Changing a minibinder against a Bacillaceae group-specific protein

The target is a group-specific protein from Bacillaceae: MKPKRPDKPNLPSIASPLAPPPPLPPVPPPAPPTPPSPIPIPPKFDPCIPIDLCGNIFIQEVLVQPVVLWELGENLTALATISIYNSESSTDPITIEINSNSTHLITVLPGNTNSYTSKYIKSVKILPSSSQNPIYVEGKYCITGRILEK

The starting design is a 93-residue minibinder: DEDRELYQVIVRKDDQYVTIQAYTGQILSINYQSADNRVARPVYDENGEYLYGAGMTKEELSEIVDEAVRKLEESGEDELEFEYDDVDVIVRR

Modelled complex:
Amino acid sequence: MKPKRPDKPNLPSIASPLAPPPPLPPVPPPAPPTPPSPIPIPPKFDPCIPIDLCGNIFIQEVLVQPVVLWELGENLTALATISIYNSESSTDPITIEINSNSTHLITVLPGNTNSYTSKYIKSVKILPSSSQNPIYVEGKYCITGRILEK
Amino acid sequence: DEDRELYQVIVRKDDQYVTIQAYTGQILSINYQSADNRVARPVYDENGEYLYGAGMTKEELSEIVDEAVRKLEESGEDELEFEYDDVDVIVRR
């Protein structure tokens, strides 16, 4: 008999049972060459593929062209929530273009997190600034959801 | 609902890398990241089209993914690292 889900009862110090732990202001994670098991394999009675990934945002230059953070493969559908954190240490906001059945923009000011959920997300990009000055941006993005074949 | 295996392929050149989730013959998603936590540098060709990490088109990445999956399957291992042209490739299942 397996122990009844040791949901880590020592988690009461992080008392947010209705929400995932907020993305804390990052200690810049090392960019590991091999992320740990990136996608748990879903049960076979569910034909979807889970999305659960995060990446760094670190910009220290003039941003003159978009940066693609994530893109869906061809002939697929994704339902996902995109979360963008911009560190309080950043000098500039981040504008994110989320392409879905339409284009949606979110702007995240330093010290803030913003998110967006859509049934048809195809790509997530950082847009360049109209400024010709270098910017300093530290941040993180996370994408949580599922990919459907069709 | 088939017994398709899910692979992760990482393609890296210099400080840029791309992480790809794939089935055999099908890219599911691509995310782009710098290996050293520095800014991801966008690469565009002379026609203004975006090149994925390591300066590659989606078609070139697809070729690398197919080769990586093939090599992993032939090796019988759960993870393999190799060079393909000028890039380092890691594939795992």

The site consists mostly of strands. Binder Leu28, Ile30 and Tyr32, in the third strand, form backbone hydrogen bonds with target Gly73, Glu71 and Leu69. The binder loop that follows lies along target Asn56, Phe58 and Ile59, while target Ile49 and Leu76 offer a hydrophobic patch. All structures and binding effects described here come from computation, not experiment.

Each candidate changes the incumbent, the best binder so far, and its changes carry forward only if it takes the incumbent's place.

1. What does Asp3Gln/Ile10Val do, when neither binder Asp3, in a loop, nor Ile10, in the first strand, has a lasting contact with the target? Prediction: Predicted affinity falls, and the starting design stays. The new residues make no lasting contact either, but the binder shifts, parting its Arg4 from target Glu149 and its Tyr23 from target Ile49. The effect is presumably indirect.

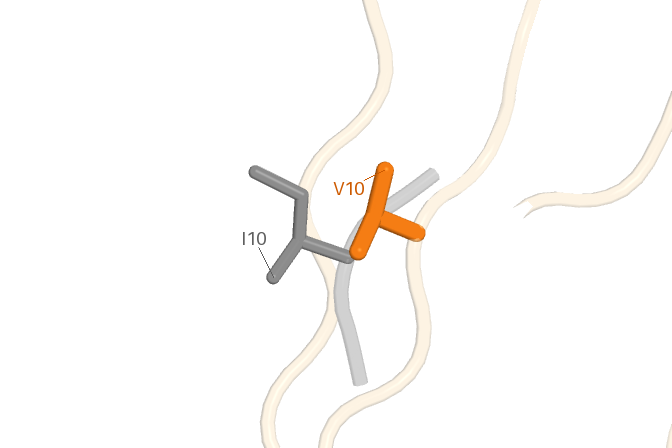
Ile10Val, with the old binder overlaid on the new pose, the old side chain gray and the new orange; target residues, blue in close-ups, are too distant to appear. The close-ups each come from a single predicted structure, whose polar contacts are dashed; the text goes by what most predictions agree on, which may be fewer bonds.

2. Binder Arg38, in the loop after the third strand, only grazes target Phe58. What follows from Arg38Ser? Prediction: Predicted affinity is about the same, so the incumbent stays. Serine grazes the same ring, suggesting that the long side chain contributes little in this pose.

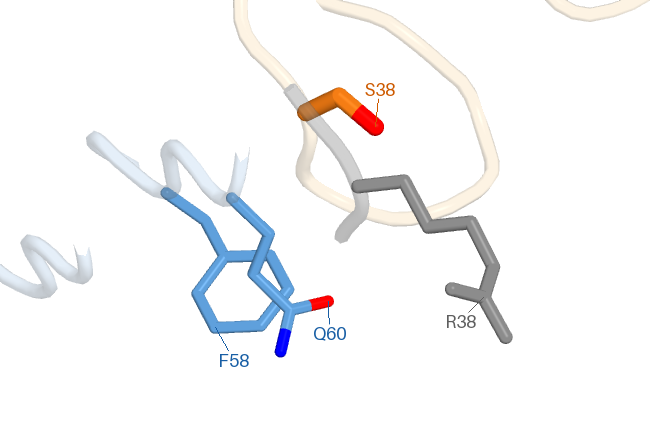
Arg38Ser beside target Phe58 and Gln60.

3. Binder Asn31, in the third strand, rests against target Leu53 and Trp70, while Lys71, in the helix, has no stable target partner. How does Asn31Gln/Lys71Leu fare? Prediction: Predicted affinity rises, and this candidate becomes the incumbent. In a shifted pose, Gln31 hydrogen-bonds to target Tyr141 and the backbone of target Cys54, while Leu71 finds no partner. Glutamine's extra methylene plausibly brings its amide within reach, though the changes are not tested separately here.

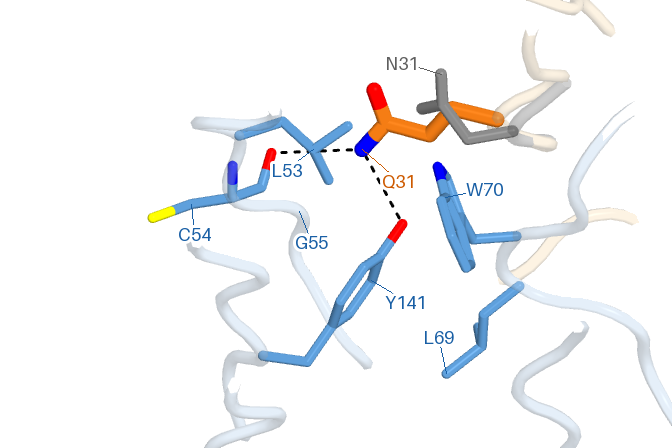
Asn31Gln among target Leu53, Cys54, Trp70 and Tyr141.

4. What about Ile30Phe/Arg70Glu, given that binder Ile30 meets target Glu71 through the backbone and helix residue Arg70 makes no lasting contact? Prediction: The modelled interaction gets stronger, and both changes carry forward. Phe30 keeps the backbone bond and lays its ring against target Glu71, while Glu70 forms a salt bridge with target Arg5. The pose also shifts, reuniting binder Arg4 and Tyr23 with their original partners. The broader side chain, the reversed charge or both could be responsible.

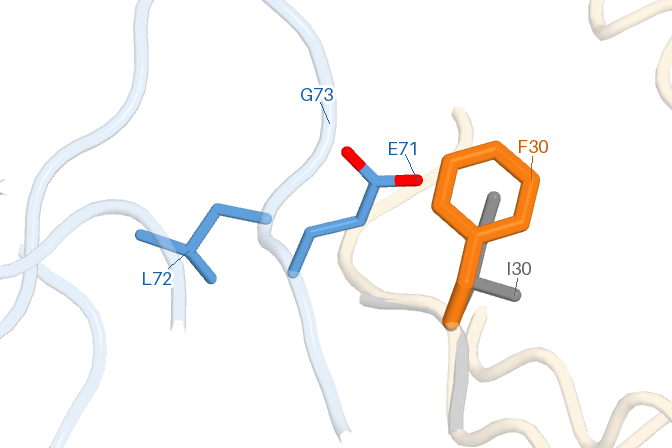
Ile30Phe alongside target Glu71, Leu72 and Gly73.

5. Binder Gln31 now touches target Leu53 as well as bonding to Cys54 and Tyr141. What happens with Gln31Ile? Prediction: Predicted affinity is lower than the incumbent's. Isoleucine still touches target Leu53, but its side chain cannot form either hydrogen bond, which probably accounts for the loss.

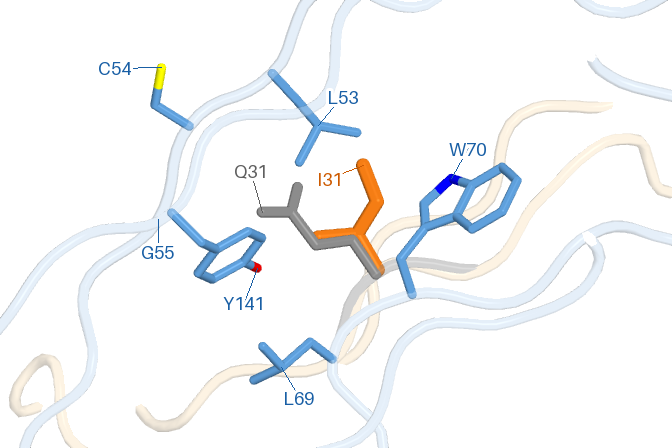
Gln31Ile near target Leu53, Cys54 and Tyr141.

6. Next to Gln31 and its hydrogen bonds, binder Tyr32 lies against target Val68 and Glu71 and bonds to Glu71 and the Leu69 backbone. Where does Gln31Asn/Tyr32Lys lead? Prediction: Predicted affinity falls sharply. Asn31 only leans on target Trp70, and Lys32 merely brushes target Val68 and Leu69. Losing hydrogen bonds at adjacent positions likely loosens the strand, though each change's share is unknown.

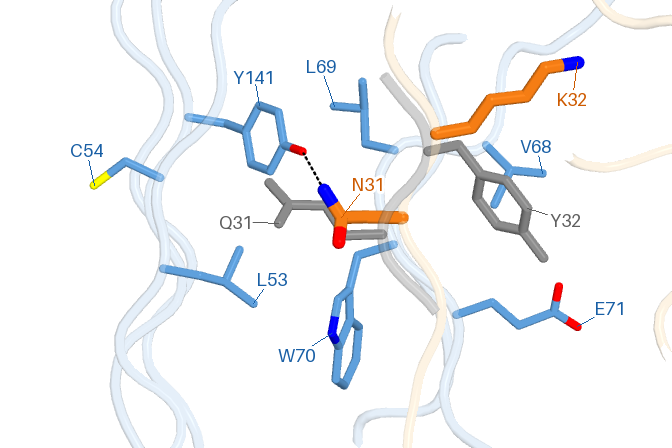
Gln31Asn/Tyr32Lys with target Cys54, Val68, Leu69, Trp70, Glu71 and Tyr141.

7. Tyr32Trp/Arg41Tyr enlarges the ring over target Val68 and Glu71 and replaces a loop arginine paired with target Glu61. What is the result? Prediction: This candidate is expected to be a weaker binder. Trp32 adds contact with target Trp70 but lacks the hydrogen bond to Glu71. Tyr41 trades the salt bridge for bonds to the backbone of target Phe58 and Gln60, while binder Val39 loses its hold on Phe58 and Ile59. The new contacts apparently do not repay those displaced.

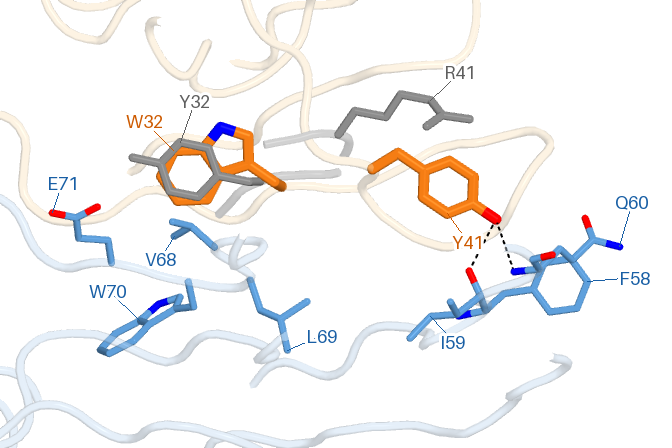
Tyr32Trp/Arg41Tyr with target Phe58, Gln60, Val68, Trp70 and Glu71.

8. Binder Tyr50, in the fifth strand, sits against target Val68, and Glu83, in the sixth, skims target Lys4. What does Tyr50Lys/Glu83Asp bring? Prediction: The modelled interaction gets weaker. Neither replacement holds a contact, and binder Val39, Pro42 and Tyr44 also lose interactions. Removing an aromatic ring from a hydrophobic partner seems the likelier cause, but it is not isolated.

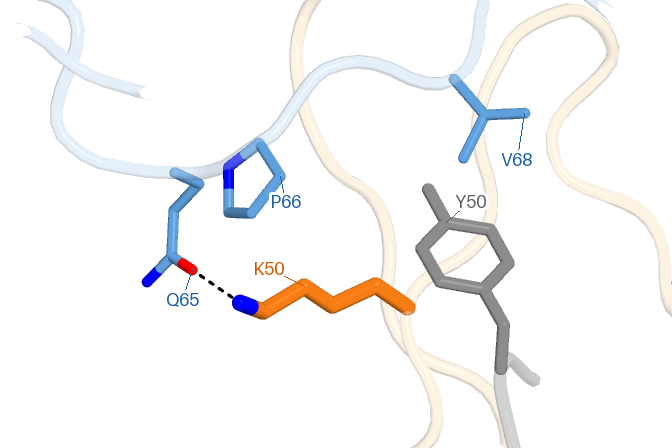
Tyr50Lys near target Gln65, Pro66 and Val68.

9. In the incumbent, binder Leu71 has come to rest against target Arg5. What if Leu71Lys restores the original helix residue? Prediction: Predicted affinity is higher, making this the new incumbent. Lys71 has no lasting target contact, and the contacts do not explain the gain. The result does suggest that Gln31 drove the improvement in candidate 3.

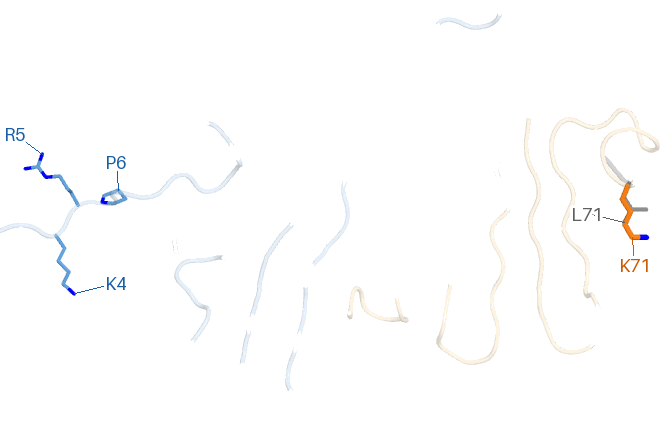
Leu71Lys with target Lys4, Arg5 and Pro6.

10. How does Tyr23Glu/Ala40Val compare, when binder Tyr23, in the second strand, touches target Ile49 and loop residue Ala40 just reaches target Val67? Prediction: Predicted affinity is far lower. Neither new residue engages the target, and the shifted binder loses its links to target Glu149, Leu76 and, through a hydrogen bond, Asn56. A carboxylate probably suits the hydrophobic patch poorly, although the bulkier valine may contribute.

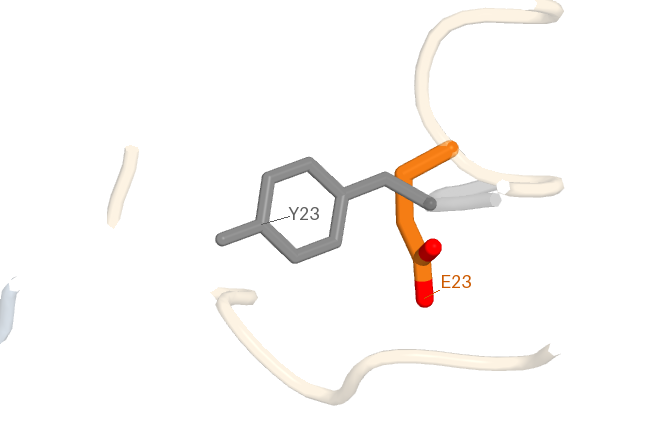
Tyr23Glu, with no target residue near enough to be drawn.

11. Binder Arg38 now lies against target Phe58 and hydrogen-bonds to target Gln60. What does Arg38Ser do in this setting? Prediction: Predicted affinity falls. Serine keeps the ring contact but not the hydrogen bond. The same change is neutral in candidate 2, probably because arginine has no such bond to lose there: a residue's value can depend on the surrounding pose.

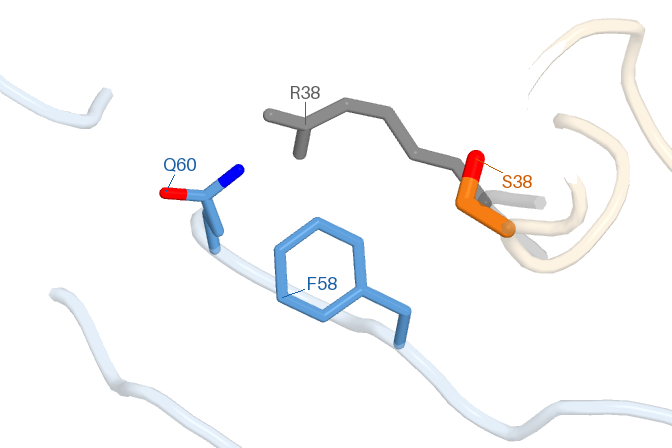
Arg38Ser next to target Phe58 and Gln60.

12. Arg38Gln/Tyr44Met replaces that same arginine and a fourth-strand tyrosine that touches target Gln65 and Pro66 and bonds to the Pro66 backbone. Which way does it go? Prediction: A weaker binder is expected. Gln38 touches target Phe58 without bonding to Gln60, and Met44 has no stable partner. Either loss could outweigh the salt bridge that binder Arg41 gains with target Glu61.

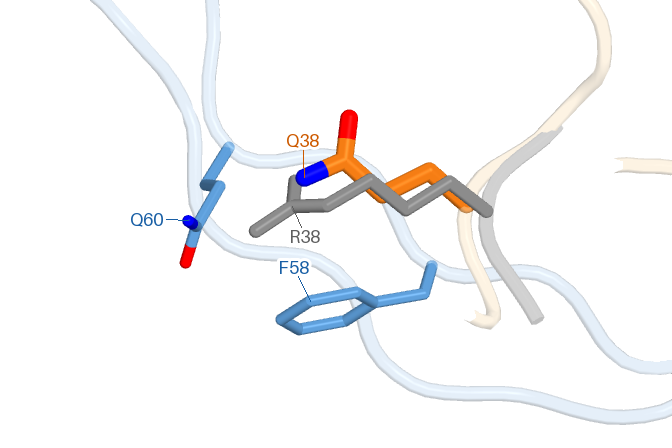
Arg38Gln beside target Phe58 and Gln60.

13. Binder Arg4, in a loop, forms a salt bridge with target Glu149, and Leu28 nestles against target Ile49 and Leu76. What comes of Arg4Gly/Leu28Met? Prediction: Predicted affinity is lower. Met28 keeps leucine's contacts and adds target Ile147, but Gly4 holds nothing. The missing charge pair may be the cost, or methionine's flexibility may offset its reach.

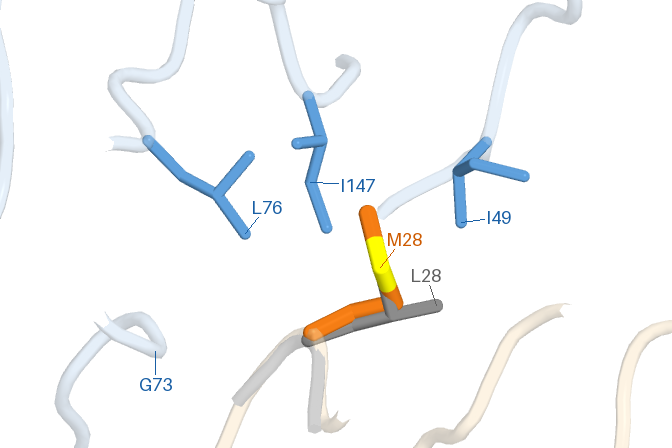
Leu28Met among target Ile49, Gly73, Leu76 and Ile147.

14. And Leu28Met/Gln31Tyr, which changes both the leucine on that patch and the glutamine bonded to target Cys54 and Tyr141? Prediction: The modelled interaction gets weaker. Met28 adds target Ile147 and Glu149, while Tyr31 keeps both hydrogen bonds and presses against target Leu53 and Tyr141. These gains do not explain the outcome. The accompanying shift may matter, since binder Tyr32 no longer lies against target Glu71 and the bonds to target Asn56 rearrange.

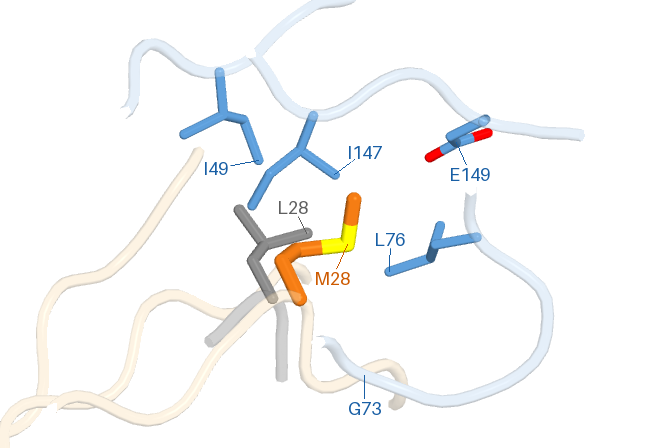
Leu28Met with target Ile49, Leu76, Ile147 and Glu149.

15. What happens when Arg38Glu reverses the charge of the binder residue that meets target Phe58 and Gln60? Prediction: Predicted affinity falls steeply. Glu38 makes no lasting contact, and the binder adopts a different pose. Serine, glutamine and glutamate all miss the bond to target Gln60, suggesting that arginine's reach and hydrogen-bond donors matter, with negative charge perhaps an added penalty.

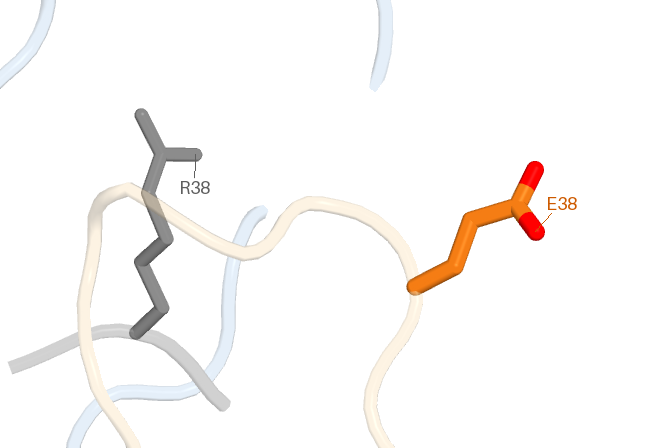
Arg38Glu, with no target residue within drawing distance.

16. Binder Phe30 rests on target Glu71, and Gln31 bonds to target Cys54 and Tyr141. How do the smaller side chains of Phe30Thr/Gln31Ala perform? Prediction: This candidate is expected to be a much weaker binder. Thr30 retains only the backbone bond, and Ala31 simply touches target Leu53. Backbone pairing apparently needs side-chain support here, though the two losses cannot be separated.

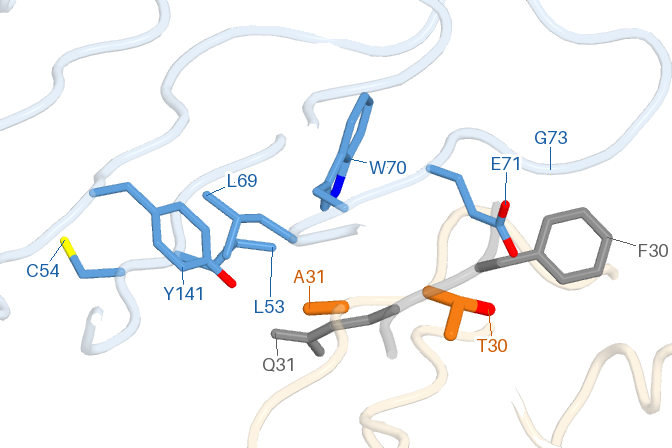
Phe30Thr/Gln31Ala with target Leu53, Cys54, Glu71 and Tyr141.

17. What does Tyr32Ser/Ala54Leu do, when binder Tyr32 engages target Val68, Leu69 and Glu71 and loop residue Ala54 has no stable partner? Prediction: The modelled interaction gets far weaker. Ser32 bonds through its backbone to target Leu69 and Tyr141 but gives up Val68 and Glu71, and Leu54 stays unengaged. Together with the lysine and tryptophan candidates, this hints that both tyrosine's ring and its hydroxyl matter, though each carries a second change.

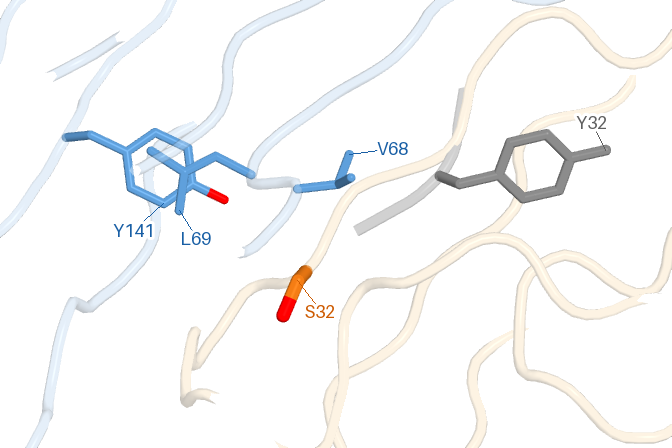
Tyr32Ser near target Val68, Leu69 and Tyr141.

The best design overall is candidate 9, which differs from the start by Ile30Phe/Asn31Gln/Arg70Glu and has far higher predicted affinity and a confidently modelled interface: DEDRELYQVIVRKDDQYVTIQAYTGQILSFQYQSADNRVARPVYDENGEYLYGAGMTKEELSEIVDEAVEKLEESGEDELEFEYDDVDVIVRR

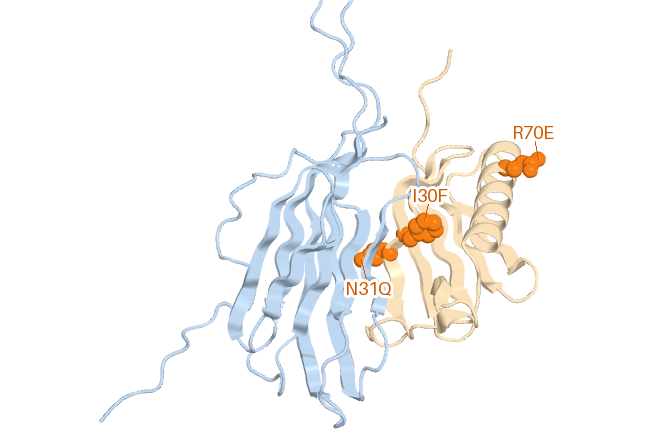
The final complex, with the target pale blue, the binder pale orange and the side chains that differ from the start shown as orange spheres.

So what does this target want? The predictions favor a binder strand paired with the backbone of target Leu69, Glu71 and Gly73. Along it, they favor leucine at 28 for the hydrophobic patch, an aromatic ring at 30 over target Glu71, glutamine at 31 to reach target Cys54 and Tyr141, and tyrosine at 32 for both packing and hydrogen bonding. In the following binder loop, they favor a long hydrogen-bond donor, arginine, at 38, with Asn37 and Val39 holding target Asn56 and Phe58.

Around this core, the preferred design keeps binder Tyr23, Tyr44 and Tyr50 against target Ile49, Pro66 and Val68, and the positive binder residues Arg4 and Lys58 opposite target Glu149 and Glu71. Binder Glu70 remains, but its salt bridge is absent from the final interface, so its value is uncertain.

The predictions argue against shortening Arg38 in this pose, especially to an acid, and against a nonpolar residue at binder position 31. Less directly, through paired changes, they disfavor replacing the interface tyrosines or adding bulk that gains local contacts while disturbing the neighbors.